The target is an Hpt domain-containing protein from Aquimarina.

Target sequence: MSISYDLEKVKELAGGDESFVEILLQTFLEEIPEDLKNMSDAVAVNDAKVAYQYAHKMKPNFQLFGIDVIDHIKRIESWANEEITFDEAKVALLVVEEKAEKAIVSLRELLNK

Starting binder: MRLRRKRRILRRYLRQLRREARRERNPLFDIILRVVDRLLNADPDNEDEEEEYIELAEFLIWMVMRYFRMRRMLRRFERFFRDDQ

All structures and binding outcomes here are computational predictions, and none comes from an experiment.

Q: The starting binder is the template. Its Leu56, in helix 3, rests on the target's Pro60 and Leu64. Is the L56Y variant predicted to bind more tightly or more loosely?

A: Far more loosely, so the template stays. No reliable complex emerges, and the tyrosine may be too bulky for this spot.

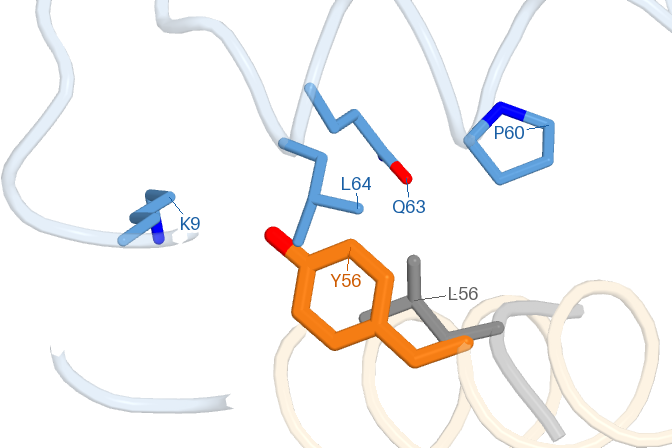
L56Y beside the target's Pro60 and Leu64, with the old side chain gray, the new one orange and target residues blue. These views use one predicted model apiece and draw its polar contacts as dashes; the description keeps to bonds found in a majority of the models.

Q: The binder's Leu28 contacts the target's Phe20 and Ile23, Phe59 contacts Pro60, Asn61 and Leu64, Tyr67 contacts Ile23, and Arg82 grazes Gln53, Tyr54 and Lys57. Do L28I, F59I, Y67R and R82Y together help or hurt predicted binding?

A: They hurt badly and are dropped. With the binder's placement uncertain, no single mutation can be blamed.

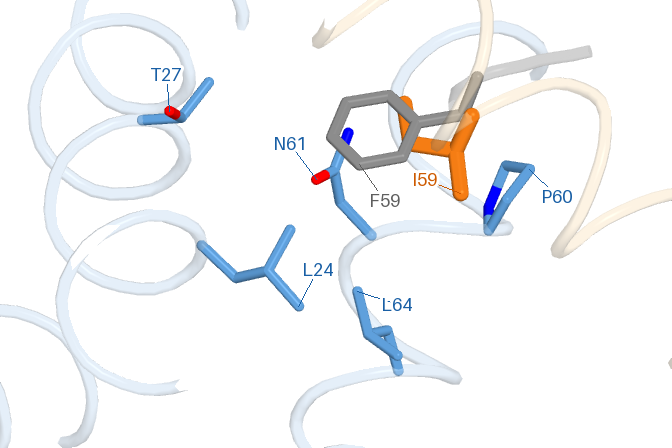
F59I near the target's Pro60, Asn61 and Leu64.

Q: Binder Leu39 touches the target's Leu13, and binder Glu52 pairs with its Lys9 and touches Gln63. Will modelled binding be weaker after L39A and E52Y, combined with F59R and Y67H at the positions just described?

A: Yes, much weaker, and again there is no trustworthy structure. Replacing so much nonpolar contact at once may be the cause.

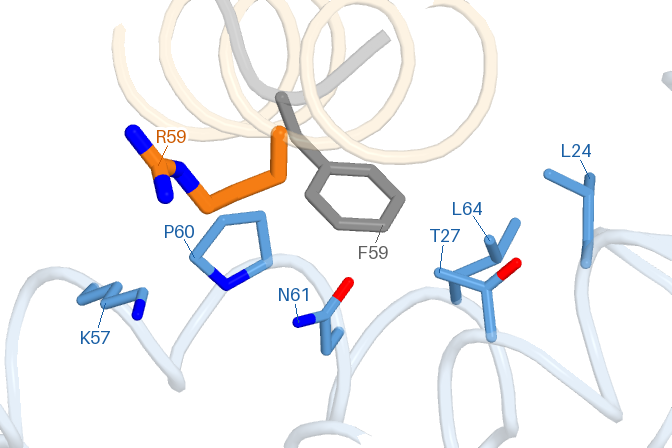
F59R near the target's Lys57, Pro60, Asn61 and Leu64.

Q: The binder's Ile31, in helix 2, only brushes the target's Asp17 and Phe20. Does I31N tighten or loosen predicted binding?

A: It tightens it, and this becomes the template. Asn31 hydrogen-bonds to the backbone of the target's Leu13, although binder Glu52 loses its salt bridge to target Lys9. An amide probably makes better use of this polar edge than a hydrocarbon does.

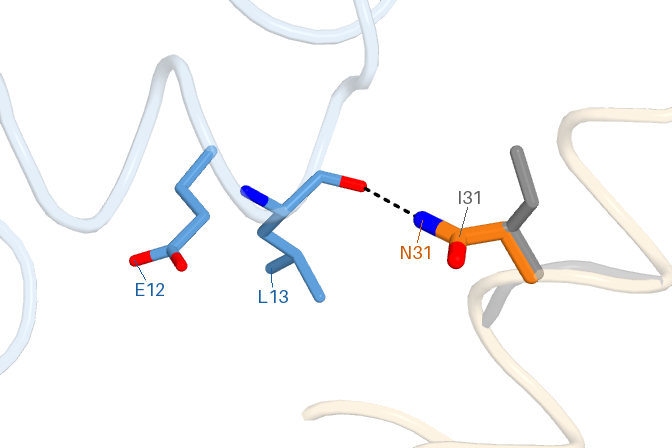
I31N near the target's Glu12 and Leu13, with the old binder overlaid on the new pose.

Q: In this template, binder Leu56 sits against the target's Leu64. Does L56I help or hurt in the model?

A: It helps greatly and is carried forward. Ile56 still meets the target's Leu64, but the binder shifts. Its Leu28 trades the target's Asp17 for Ser19 and Ile23, and its Asn31 now hydrogen-bonds to Asp17. Meanwhile, binder Leu60 leaves target Leu13, and binder Met63 leaves target Phe20. Given the tyrosine result, this position seems sensitive to shape, with a compact, branched side chain seating the helices better.

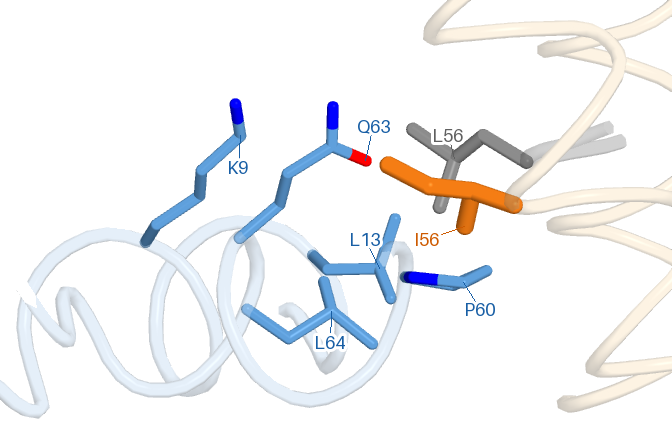
L56I among the target's Leu13, Pro60 and Leu64.

Q: Binder Phe59 now lies against the target's Leu24, Thr27, Pro60, Asn61 and Leu64. Near the binder's end, Arg82 presses on the like-charged target Lys57, Asp83 grazes target Gln53, and Asp84 has no lasting partner. Is the target predicted to be held less tightly after F59H, R82W, D83G and D84M?

A: No, more tightly, and all four enter the template. His59 keeps the target's Pro60 and hydrogen-bonds to its Asn61. Trp82 covers the target's His56 and Lys57, the Gly83 backbone bonds to its Gln53, and Met84 lies on its Gln53, Tyr54 and Lys57. Relief of charge repulsion and the added contacts could both contribute, but no mutation is tested alone.

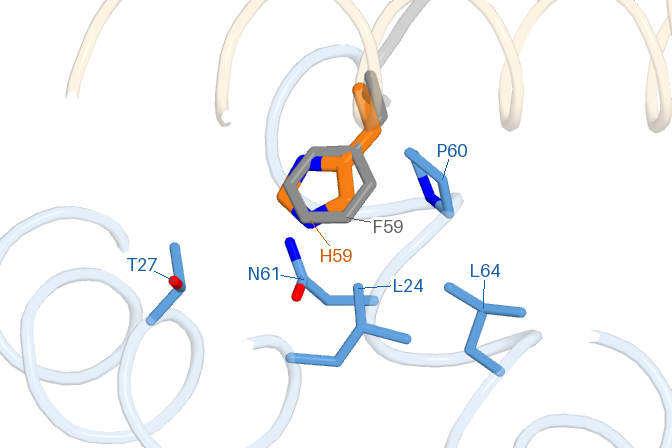
F59H near the target's Leu24, Thr27, Pro60, Asn61 and Leu64.

Q: The binder's Trp62, in helix 3, spans the target's Thr27, Glu31 and Lys57. With W62Y, is computed binding tighter or looser?

A: Neither, so Trp62 stays. Tyrosine gives up the target's Thr27 but still covers Glu31 and Lys57, adding a hydrogen bond to Glu31. Either ring appears adequate.

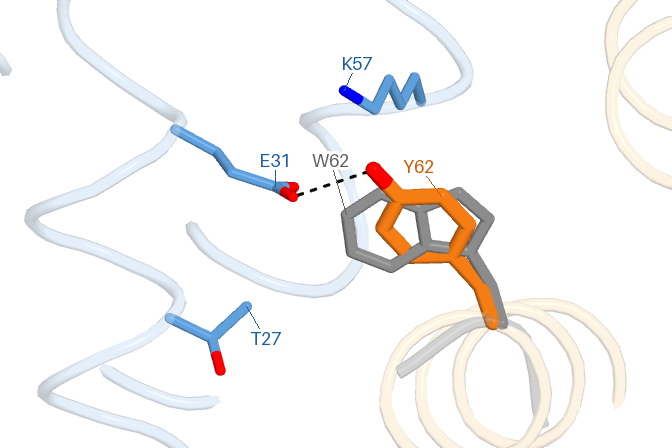
W62Y with the target's Thr27, Glu31 and Lys57.

Q: Binder Val35, in helix 2, nestles against the target's Leu13 and Phe20. Does V35A help or hurt predicted affinity?

A: Neither, and the template is unchanged. Alanine reaches both target residues while nearby contacts rearrange, suggesting that a small nonpolar group is enough.

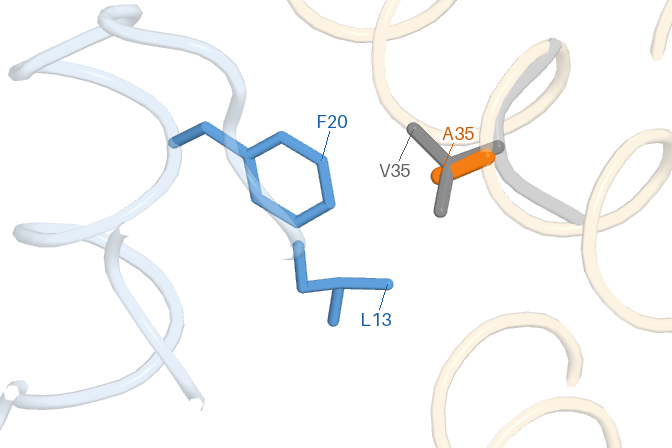
V35A against the target's Leu13 and Phe20.

Q: Binder Leu28 touches the target's Ser19, Phe20 and Ile23. In helix 3, Glu52 again pairs with target Lys9, Glu58 hydrogen-bonds to target His56, and Leu60 meets target Phe20. Will L28I, E52A, E58M and L60M weaken modelled binding?

A: Yes, severely, and the set is discarded. Ile28 retains only the target's Ile23, and the other new side chains make just glancing contact. Losing polar links along with packing on target Phe20 probably adds up.

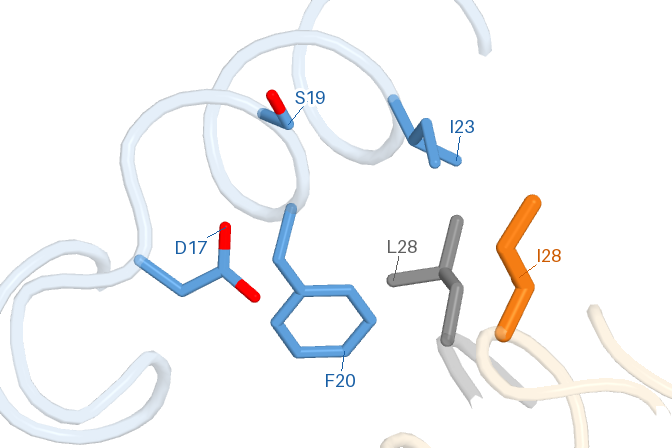
L28I near the target's Ser19, Phe20 and Ile23.

Q: The binder's Phe29, in helix 2, leans on the target's Ile23. Would the F29M variant be expected to bind more tightly or more loosely?

A: About as tightly, so Phe29 remains. Methionine hardly reaches the target's Ile23, which suggests that this contact contributes little.

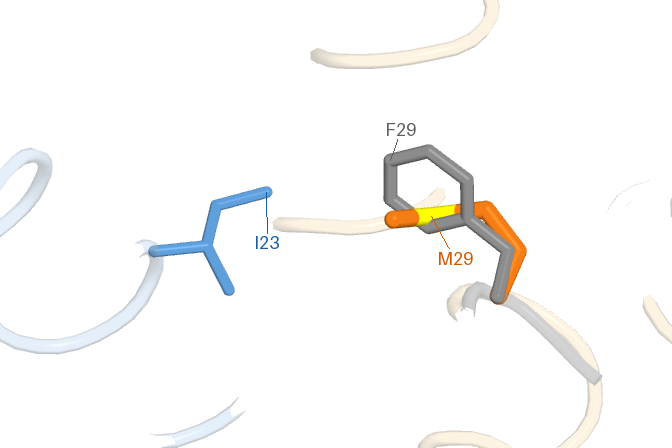
F29M beside the target's Ile23.

Q: Binder Tyr67 contacts the target's Ile23 and hydrogen-bonds to its Thr27. Does Y67R alone help or hurt the prediction?

A: Neither, and it is not adopted. Arginine preserves both interactions and adds a salt bridge to the target's Glu30. That bridge brings no clear gain, perhaps because water competes for the charges.

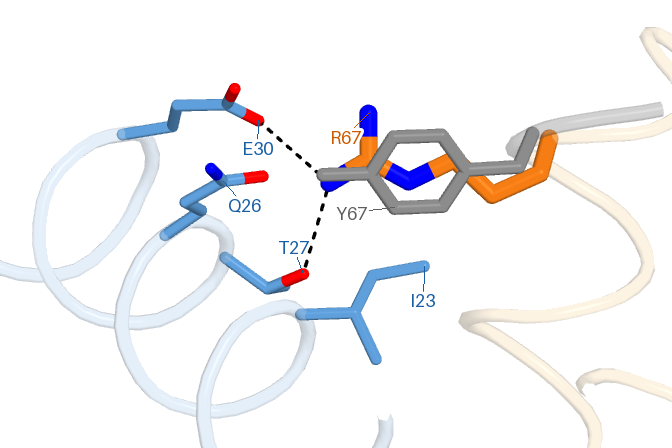
Y67R with the target's Ile23, Thr27 and Glu30.

Q: Binder Asn31 bonds to the target's Asp17, Ile32 touches its Phe20, and Val35 its Leu13 and Phe20. Binder Glu55 lies on target His56 and pairs with target Lys59. Is binding predicted to be less tight after N31I, I32L, V35L and E55I?

A: Yes, far less, so the template stands. The leucines keep the old contacts, but Ile31 cannot form the hydrogen bond, and Ile55 rests on the target's Lys59 and Pro60 without a salt bridge. Those polar losses are plausible causes, although other helix 2 contacts also disappear.

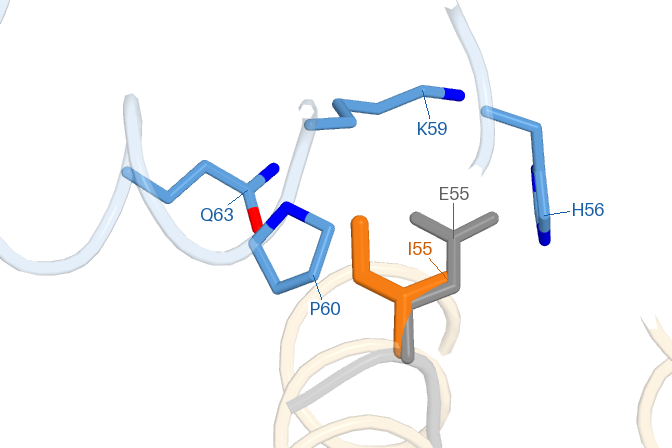
E55I near the target's His56, Lys59 and Pro60.

Q: The binder's Arg38, in helix 2, hydrogen-bonds to the backbone of the target's Leu13. Does R38Y make modelled binding tighter or looser?

A: It stays about level, and Arg38 is kept. Tyrosine finds no lasting partner on the target, so the arginine's bond looks dispensable.

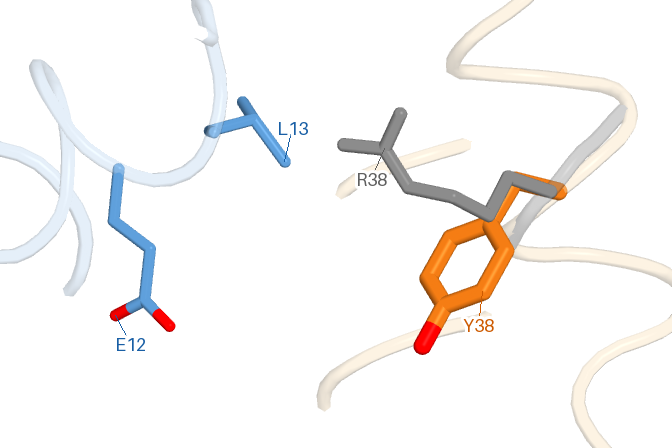
R38Y near the target's Glu12 and Leu13.

Q: Binder Lys6, in helix 1, grazes the target's His56. Asn31 bonds to target Asp17, Ile32 meets target Phe20, and the Gly83 backbone bonds to target Gln53. Do K6S, N31M, I32L and G83S help or hurt computed binding?

A: They hurt considerably and are set aside. Met31 settles on the target's Ala14 and Phe20, Leu32 keeps Phe20, Ser6 has no stable contact, and Ser83 only skims target Tyr52. The lost hydrogen bonds may matter, but I32L also features in the earlier weakened set and cannot be cleared.

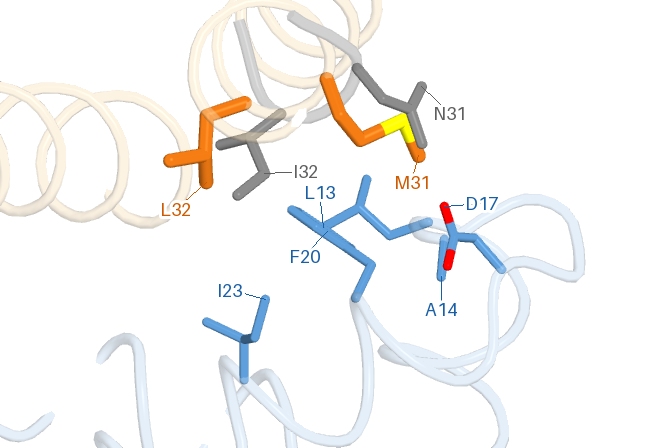
N31M and I32L near the target's Ala14, Asp17 and Phe20.

Q: Binder Val35 touches the target's Leu13 and Phe20, Glu55 its His56 and Lys59, Leu60 its Phe20, and Trp82 its His56 and Lys57. Will V35S, E55V, L60F and W82N loosen the predicted grip?

A: Yes, by a wide margin, and none is retained. Phe60 reaches the target's Leu13, Phe20, Leu24 and Leu64, and Ser35 bonds to the Leu13 backbone. However, Val55 touches only target Pro60, and Asn82 loses steady contact. The missing salt bridge and tryptophan may outweigh the gains, or Phe60 may crowd the interface.

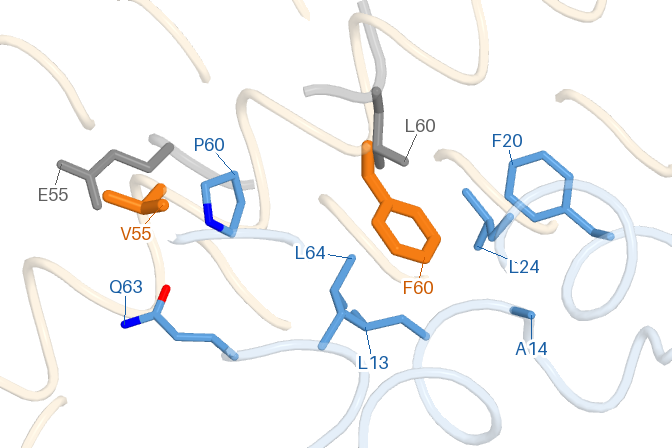
L60F and E55V near the target's Leu13, Phe20, Leu24, Pro60 and Leu64.

Q: Binder Trp62 still covers the target's Thr27, Glu31 and Lys57. Is the W62D variant predicted to bind more tightly or more loosely?

A: Much more loosely, so Trp62 stays. Aspartate makes no lasting contact, and several interactions elsewhere vanish. Since tyrosine is tolerated, the likely problems are the missing broad ring and a negative charge near the target's Glu31.

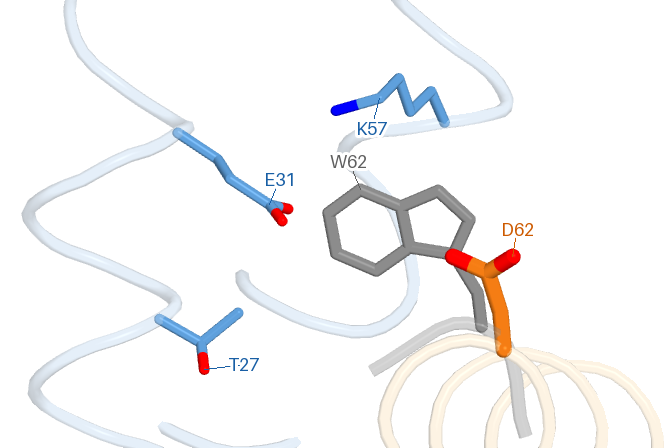
W62D near the target's Thr27, Glu31 and Lys57.

The best design carries I31N, L56I, F59H, R82W, D83G and D84M. It has a confidently modelled interface and is predicted to bind far more tightly than the starting binder.

Final binder: MRLRRKRRILRRYLRQLRREARRERNPLFDNILRVVDRLLNADPDNEDEEEEYIEIAEHLIWMVMRYFRMRRMLRRFERFFWGMQ

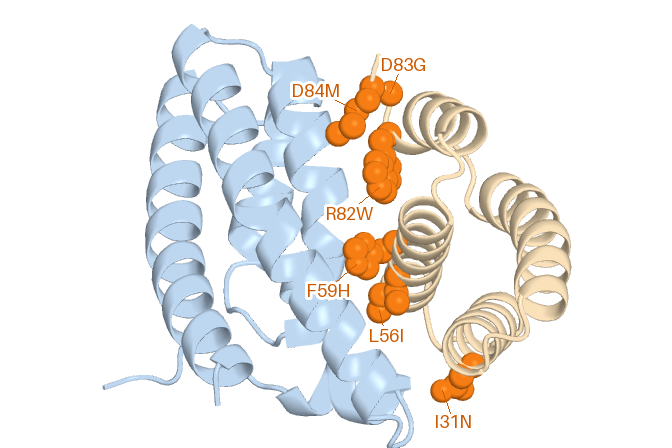
The whole final complex, with the target pale blue, the binder pale orange and side chains that differ from the start as orange spheres.

The predictions favor nonpolar packing on the target's Leu13, Phe20, Ile23 and Leu64, supplied by binder residues including Leu28, Ile32, Val35, Ile56 and Leu60. Single mutations give the clearest guidance for the binder: isoleucine at 56, asparagine at 31 beside target Asp17, and an aromatic ring at 62. Tyrosine at 56 and aspartate at 62 are best avoided.

Grouped mutations lend weaker support to binder His59 against target Asn61, and to Trp82, Gly83 and Met84 over the target's Gln53 to Lys57 stretch. They also caution against stripping binder Glu52, Glu55 and Glu58 of their polar links to target Lys9, Lys59 and His56. Binder positions 29, 35, 38 and 67 each tolerate the substitution tried there alone, and an extra contact does not by itself guarantee tighter predicted binding.